The target is a YCII-related domain-containing protein from Micrococcales.

Target sequence: MAQEYVVLLHGDERVWAEAEEAARATAYAAHGRFVEQCEERGHTITGGAELAPAGTSLLVRVPEVGGAPVVTDGPFLETVEQLGGYYQVRTDDVHDLARLVAGLLLGPEDGTVEIRPVVTEGETEAAGADVAARATADA

Starting antibody Fv, numbered sequentially along each chain: VH: QVQLLESGAELARPGASVKLSCKASGYFFLFAPIQWVRQRPGQGLEWIGAIIPYGGFSRYSQKFKGKATLTADTSSSTASMQLSSLASEDSAVYYCARGVDAPSYWGQGTSVTVSS VL: DIQMTQSPSSLSASLGGKVTITCKANQDIDGNLAWYQHKPGKGPRLLIYYADTLKSGISSRFSGSGSGRDYSFSISNLEPEDAATYYCLQYGIIPFTFGGGTKLEIK

This is the structural model for those sequences.
Amino acid sequence: MAQEYVVLLHGDERVWAEAEEAARATAYAAHGRFVEQCEERGHTITGGAELAPAGTSLLVRVPEVGGAPVVTDGPFLETVEQLGGYYQVRTDDVHDLARLVAGLLLGPEDGTVEIRPVVTEGETEAAGADVAARATADA
Amino acid sequence: QVQLLESGAELARPGASVKLSCKASGYFFLFAPIQWVRQRPGQGLEWIGAIIPYGGFSRYSQKFKGKATLTADTSSSTASMQLSSLASEDSAVYYCARGVDAPSYWGQGTSVTVSS
Amino acid sequence: DIQMTQSPSSLSASLGGKVTITCKANQDIDGNLAWYQHKPGKGPRLLIYYADTLKSGISSRFSGSGSGRDYSFSISNLEPEDAATYYCLQYGIIPFTFGGGTKLEIK
Repeated sequence: MAQEYVVLLHGDERVWAEAEEAARATAYAAHGRFVEQCEERGHTITGGAELAPAGTSLLVRVPEVGGAPVVTDGPFLETVEQLGGYYQVRTDDVHDLARLVAGLLLGPEDGTVEIRPVVTEGETEAAGADVAARATADA
Repeated sequence: QVQLLESGAELARPGASVKLSCKASGYFFLFAPIQWVRQRPGQGLEWIGAIIPYGGFSRYSQKFKGKATLTADTSSSTASMQLSSLASEDSAVYYCARGVDAPSYWGQGTSVTVSS
Repeated sequence: DIQMTQSPSSLSASLGGKVTITCKANQDIDGNLAWYQHKPGKGPRLLIYYADTLKSGISSRFSGSGSGRDYSFSISNLEPEDAATYYCLQYGIIPFTFGGGTKLEIK
């Protein structure tokens, strides 16, 4: 059964912003190749987008229970690498997907790609049932 | 499934312009390039150019610079080619195809006929 | 631009036989060579890419080989449906260029 994952693309926003048009075109071509390779190898891309710079995000917190929200500008973390894009991918072979993702890391910016599984409804139900079973057994 | 649906046949007079469209479905449109190829009557295939839909980066065969203009609308998943200053030698079947390298999926072709 | 010399320009062969078509580039294209089947009224169909890799869903009766400037394409156990025009395409150097085509007739 295929599992859904989110592919999180982290990179140095300054390097990307300063890249020349030819370097940007090369990077987008690598993404095109990634899309085609996913199709050929049975990885289904169900969504994705390039994100605006992290400084354009809104951070929302409620510091006190029942209190008013506090809204500030990003980034969430003060790091060199920021989340710059993502894909949603369904696959039954995440390790093969990881090999294809490596092709995205040959661009002008240093970056890291994180592949994180999406929690499925069956996994949520199994975890809840296991907790309940342990609780009743202890009694 | 990947599908490329091209616009219908065009009849044009010399000197006019036409805009051919290629509607993509069944895949993640933004980064996979759309390439354009033509075949004149009795001739082989000729590569025209390619466009990456996201960002609009394009490349053209030298023969078609100034003749063809490639665009893409990511919100409608549609790539377009405008042919300007049409002449009789532009009468051909025009194909769109998807691929960063060798294109793997092709439209059905759009016939363009230029006559006085 | 890269010039692709495709040979022969036409070919006639019997059912169940084997044919071979060649393409020669005027520069090294590093295996970036594809083979297409084209029938009237339809878009071209990709058969082989990167010189020798069979496209998913394409019969293993089709095969490709070659490197550098010299490439070959073969169809074995010919079937009536193989009657078509075949093209090579180099995609190693922009602009991409097609060979002149080979019209295959099945007799």

Nothing here is measured in a lab; every structure and every outcome is a computed prediction.

## Round 1

Problem: In which direction does predicted binding move with VH F31N and D101Q together?

Solution: Downward, so the starting sequence remains the working design. VH F31, in CDR-H1, rests against target Y28, H31 and Y87, while VH D101, in CDR-H3, forms a salt bridge with target R33. The variant cannot be placed reliably on the target. Losing the aromatic ring, the negative charge or both could be responsible, but this round cannot separate them.

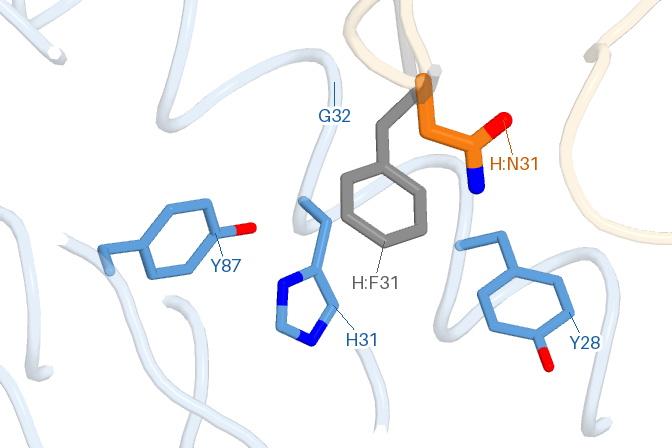
VH F31N is laid onto the earlier pose beside target Y28, H31, G32 and Y87, with the old side chain gray, the new one orange and target residues blue. Here and below, any dashes link polar atoms that lie close in one sampled model; the description keeps to bonds found in a majority of the models.

## Round 2

Problem: Is the VH V100T variant predicted to lose or gain affinity relative to the working design?

Solution: It gains predicted affinity, and V100T is carried forward. In CDR-H3, valine lies against target R33 and E36 and hydrogen bonds to E36 through its backbone. Threonine keeps that bond, lies against target A29 and R33, and adds hydrogen bonds to E36 and the backbone of R33. It is about the size of valine but carries a hydroxyl, which probably suits this polar stretch of helix.

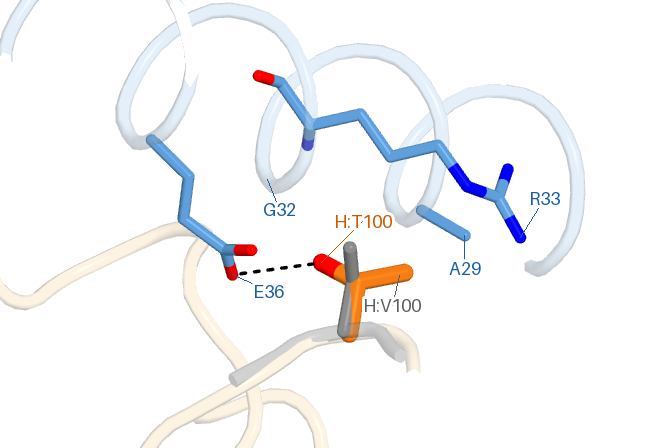
VH V100T is shown with target A29, G32, R33 and E36.

## Round 3

Problem: Identify the impact of VH Y27E on modelled binding strength.

Solution: Modelled binding strength decreases, so the tyrosine stays. This CDR-H1 residue only grazes target E39, and with glutamate in its place the binding pose is uncertain. Repulsion between the new carboxylate and target E39 is plausible, as is lost support for the loop, but so faint a contact does not settle the cause.

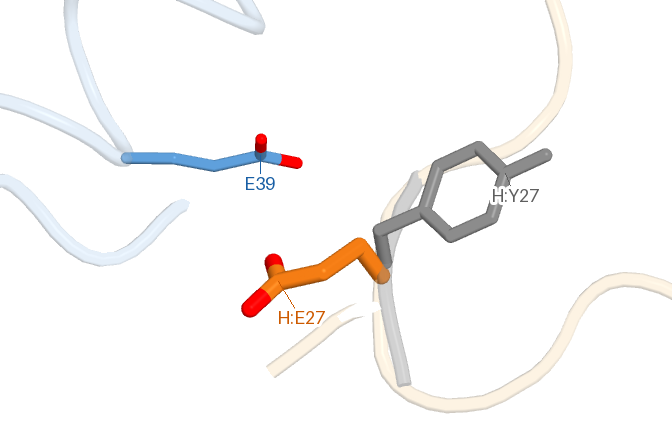
VH Y27E is shown with target E39.

## Round 4

Problem: Would VH D101Q alone be expected to give a better binder than the working design?

Solution: No, a far worse binder is predicted, and the aspartate is retained. VH D101 pairs with the positive charge of target R33, whereas the glutamine variant has no dependable pose. Glutamine can form hydrogen bonds, but it is longer and neutral. Because the substitution is isolated here, it suggests that the salt bridge is an important anchor.

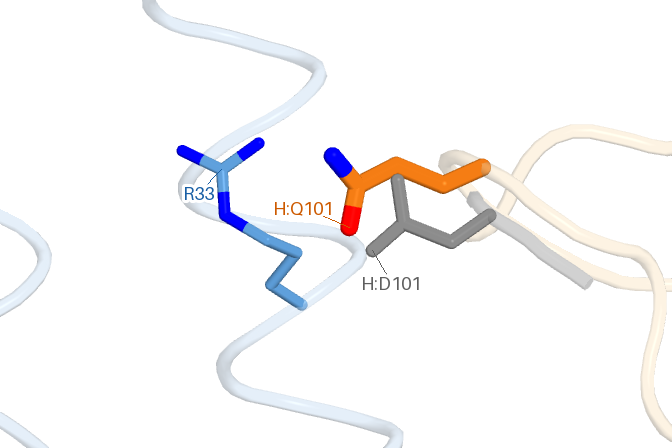
VH D101Q is shown with target R33.

## Round 5

Problem: Which way does computed binding move with VH P33R and F57Y?

Solution: Upward, and both substitutions join the working design. In CDR-H2, VH F57 lies along target E21, A25 and Y28; tyrosine keeps these helix contacts and also reaches target R24. In CDR-H1, VH P33 only brushes target E36, and arginine makes similarly light contact with target A29 and E36.

Nearby, VH A32 settles against target E36, while VH T100 loses its hydrogen bond to the backbone of target R33. Broader coverage of the helix may explain the gain, but neither substitution can be credited alone.

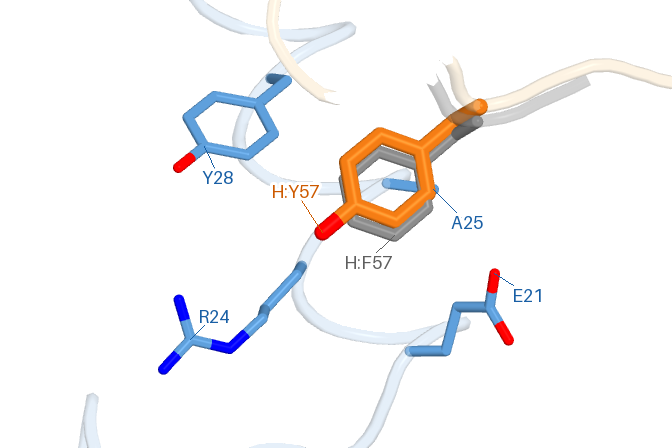
VH F57Y is shown with target E21, R24, A25 and Y28.

## Round 6

Problem: Does the VH Y54Q variant lose or gain predicted affinity?

Solution: It loses predicted affinity and is set aside. VH Y54, in CDR-H2, leans on target Y28 and hydrogen bonds to target E50 on a strand. Glutamine preserves both interactions, although VH A32 loses its packing against target E36. A rigid aromatic ring probably covers target Y28 better than a flexible amide, so keeping the same partners need not mean keeping the same fit.

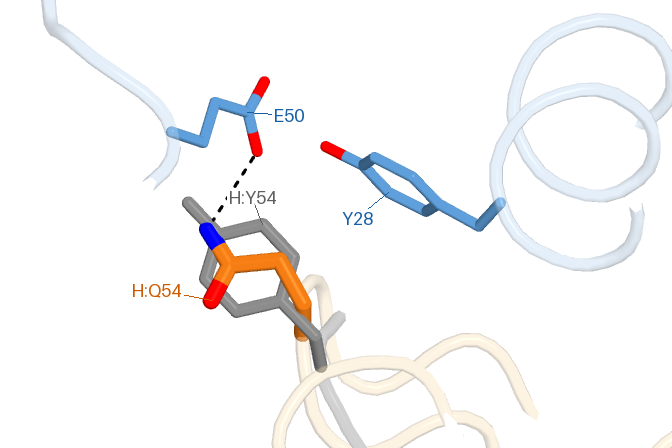
VH Y54Q is shown with target Y28 and E50.

## Round 7

Problem: Identify the combined impact of VH F31N and D101G on predicted binding strength.

Solution: Predicted binding strength decreases sharply, and neither substitution is kept. Beforehand, VH F31 nestles among target Y28, H31 and Y87, and VH D101 both presses against target R33 and forms a salt bridge with it. Afterward, no trustworthy arrangement of the complex emerges. Glycine removes the charge and may loosen CDR-H3, which fits round 4, but the missing ring may also contribute.

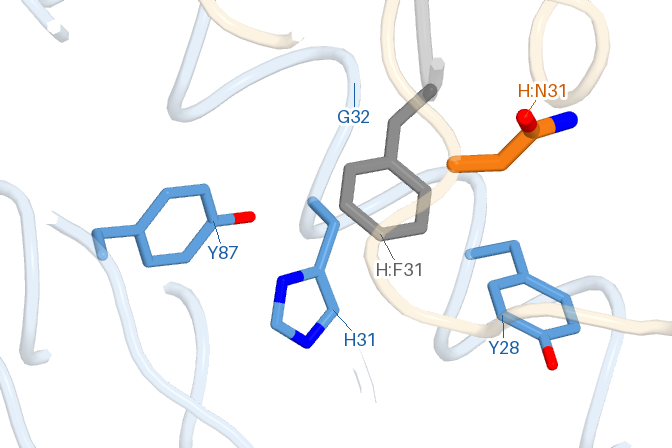
VH F31N is shown with target Y28, H31, G32 and Y87.

## Round 8

Problem: Would ordering the VH Y105N variant be expected to give a better binder?

Solution: Yes, a better binder is predicted, and it becomes the working design. The CDR-H3 tyrosine hardly reaches target E39, and asparagine makes no lasting contact with the target. Meanwhile VH V2, near the start of the chain, comes to rest against target E39. The benefit therefore seems indirect: removing a bulky ring may let neighbouring residues settle differently.

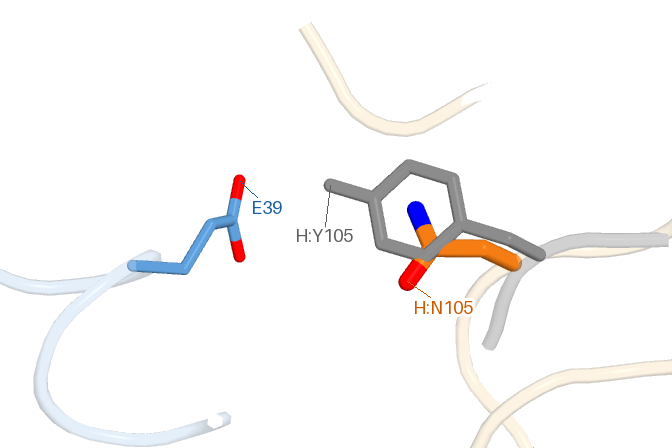
VH Y105N is shown with target E39.

## Round 9

Problem: In which direction does modelled binding move with VH A32V?

Solution: Upward, so A32V is carried forward. Alanine at this CDR-H1 position contacts only target E36, while valine reaches target G32, V35 and E36. Glycine leaves a shallow hollow on a helix surface, and valine's extra methyl groups plausibly fill the space beside target G32.

The gain comes despite two apparent costs. VH V2 loses its contact with target E39, and VH R33 now sits close to target R33, bringing positive charges together.

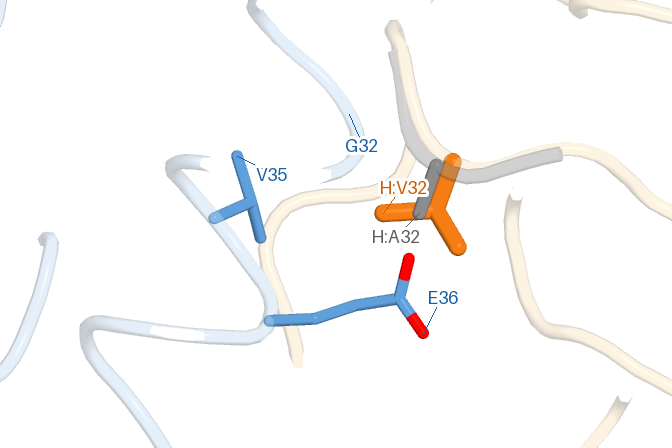
VH A32V is shown with target G32, V35 and E36.

## Round 10

Problem: Relative to the working design, is VH I52V expected to lose or gain affinity?

Solution: It is expected to lose affinity, so isoleucine stays. VH I52, in CDR-H2, fits against target Y28 and A29, whereas valine only skims Y28. The two side chains are both branched and hydrophobic, but valine is a carbon shorter. The likely cause is that it lacks the reach to meet the helix.

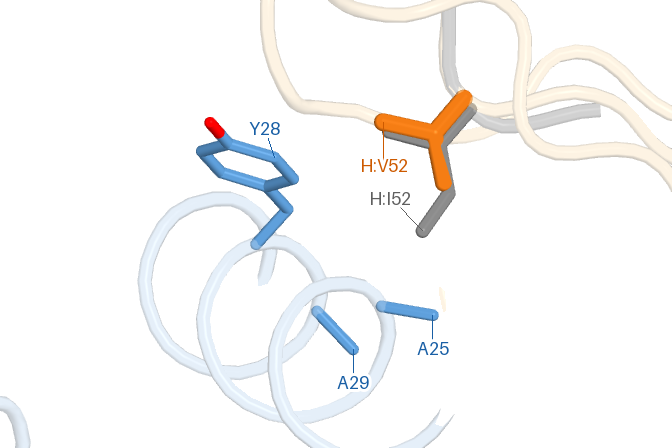
VH I52V is shown with target A25, Y28 and A29.

## Round 11

Problem: Identify the effect of VH F31L with V32F on computed binding strength.

Solution: Computed binding strength falls steeply, and the working design is unchanged. VH F31 contacts target Y28, H31 and Y87, and VH V32 contacts target G32, V35 and E36. The variant's placement is too uncertain to assign new contacts. Leucine gives up a flat aromatic face, and phenylalanine may be too large for the space valine occupies. Either could account for the loss.

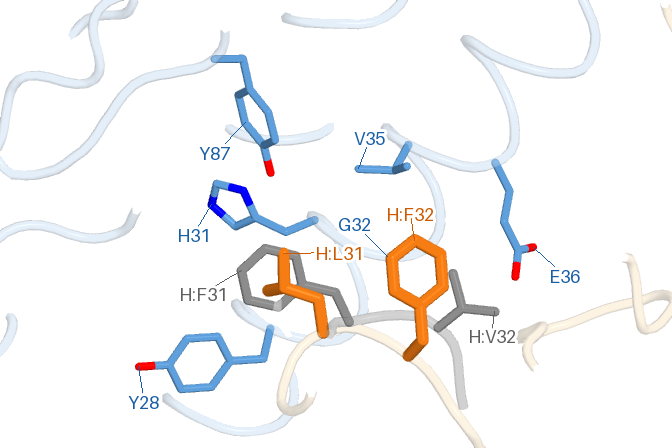
VH F31L and V32F are shown with target Y28, H31, G32, V35, E36 and Y87.

## Round 12

Problem: Would the reversion VH T100V be expected to give a better binder than the working design?

Solution: No, a worse binder is predicted, and threonine remains. Valine keeps the backbone hydrogen bond to target E36 but cannot make the side-chain one, and its packing shifts from target A29 and R33 to G32, R33 and E36. VH D101 also stops packing against target R33, while the close approach between VH R33 and target R33 disappears. Together with round 2, this suggests that the hydroxyl's bond to target E36 is useful in both sequence backgrounds.

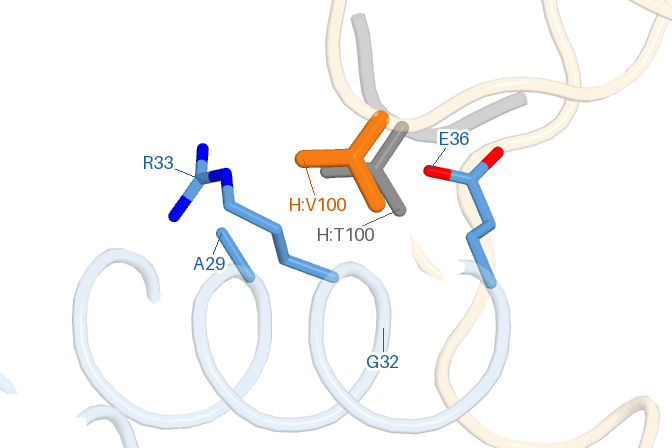
VH T100V is shown with target A29, G32, R33 and E36.

## Round 13

Problem: Which way does predicted binding move with VH F31Y?

Solution: It stays about flat, and the working design keeps phenylalanine. Tyrosine meets the same target residues, Y28, H31 and Y87, although VH V32 loses contact with target G32. The ring appears to do the work, with the added hydroxyl tolerated but bringing no clear benefit.

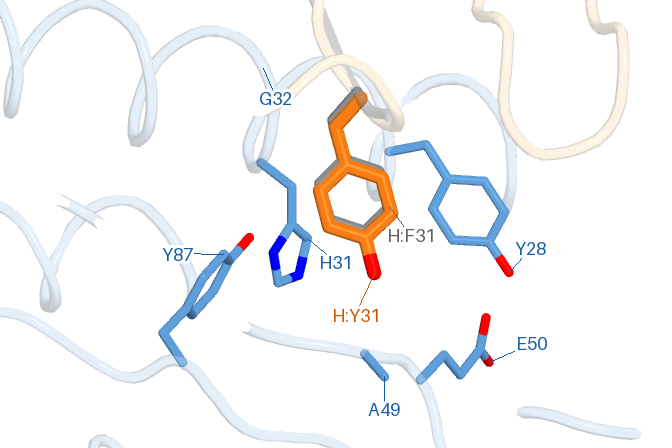
VH F31Y is shown with target Y28, H31, G32, A49, E50 and Y87.

## Round 14

Problem: Does a variant carrying VH G99T and S104Y lose or gain predicted affinity?

Solution: It loses a great deal of predicted affinity, and both substitutions are dropped. The original CDR-H3 residues each make only glancing contact with target E36. Threonine now hydrogen bonds to it, and tyrosine lies against it while hydrogen bonding to target E39. VH V32 loses contact with target G32.

These mostly favorable-looking changes do not explain so large a fall. Replacing a flexible glycine or adding bulk may strain the loop, but neither substitution is tested alone.

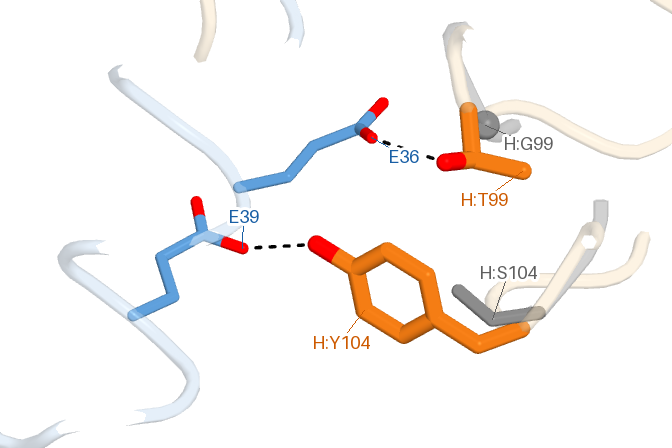
VH G99T and S104Y are shown with target E36 and E39.

## What the predictions favor

The best design carries VH A32V, P33R, F57Y, V100T and Y105N, with VL unchanged. It is predicted to bind far better than the start, and its interface is modelled with confidence.

Final sequence: VH: QVQLLESGAELARPGASVKLSCKASGYFFLFVRIQWVRQRPGQGLEWIGAIIPYGGYSRYSQKFKGKATLTADTSSSTASMQLSSLASEDSAVYYCARGTDAPSNWGQGTSVTVSS VL: DIQMTQSPSSLSASLGGKVTITCKANQDIDGNLAWYQHKPGKGPRLLIYYADTLKSGISSRFSGSGSGRDYSFSISNLEPEDAATYYCLQYGIIPFTFGGGTKLEIK

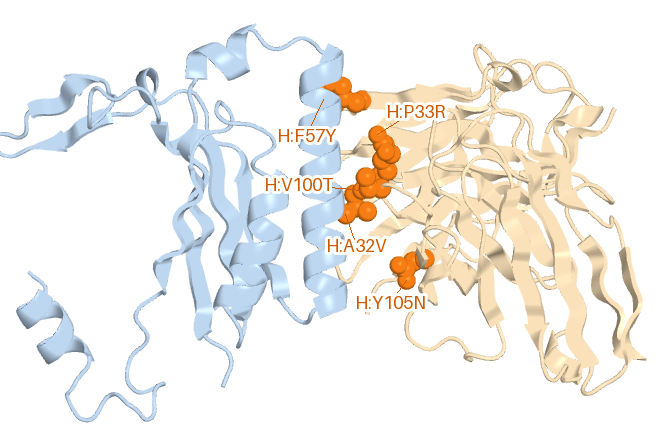
The whole final complex is shown with the target pale blue, the binder pale orange and side chains that differ from the start as orange spheres.

The predictions favor an aromatic and hydrophobic patch spanning the target's helix and neighbouring strands. VH F28, never varied, contacts target V35, I45, G47, G48 and Y87. Around target Y28, the preferred VH residues are phenylalanine or tyrosine at 31, isoleucine at 52 and tyrosine at 54. Tyrosine at VH 57 extends the patch, though its gain is seen only alongside P33R. Valine at VH 32 suits the space beside target G32.

Along the charged part of the helix, the predictions favor matching polar groups: aspartate at VH 101 for target R33, and threonine at VH 100 for target E36. VH R98, also never varied, forms a salt bridge with target E39. At the edge, asparagine fares better than tyrosine at VH 105.

They argue against neutralizing VH D101, shortening VH I52, trading the ring of VH Y54 for an amide, or placing glutamate at VH 27. On evidence from paired substitutions only, they also discourage removing the ring at VH 31, putting a large aromatic at VH 32, or enlarging VH 99 and 104 together.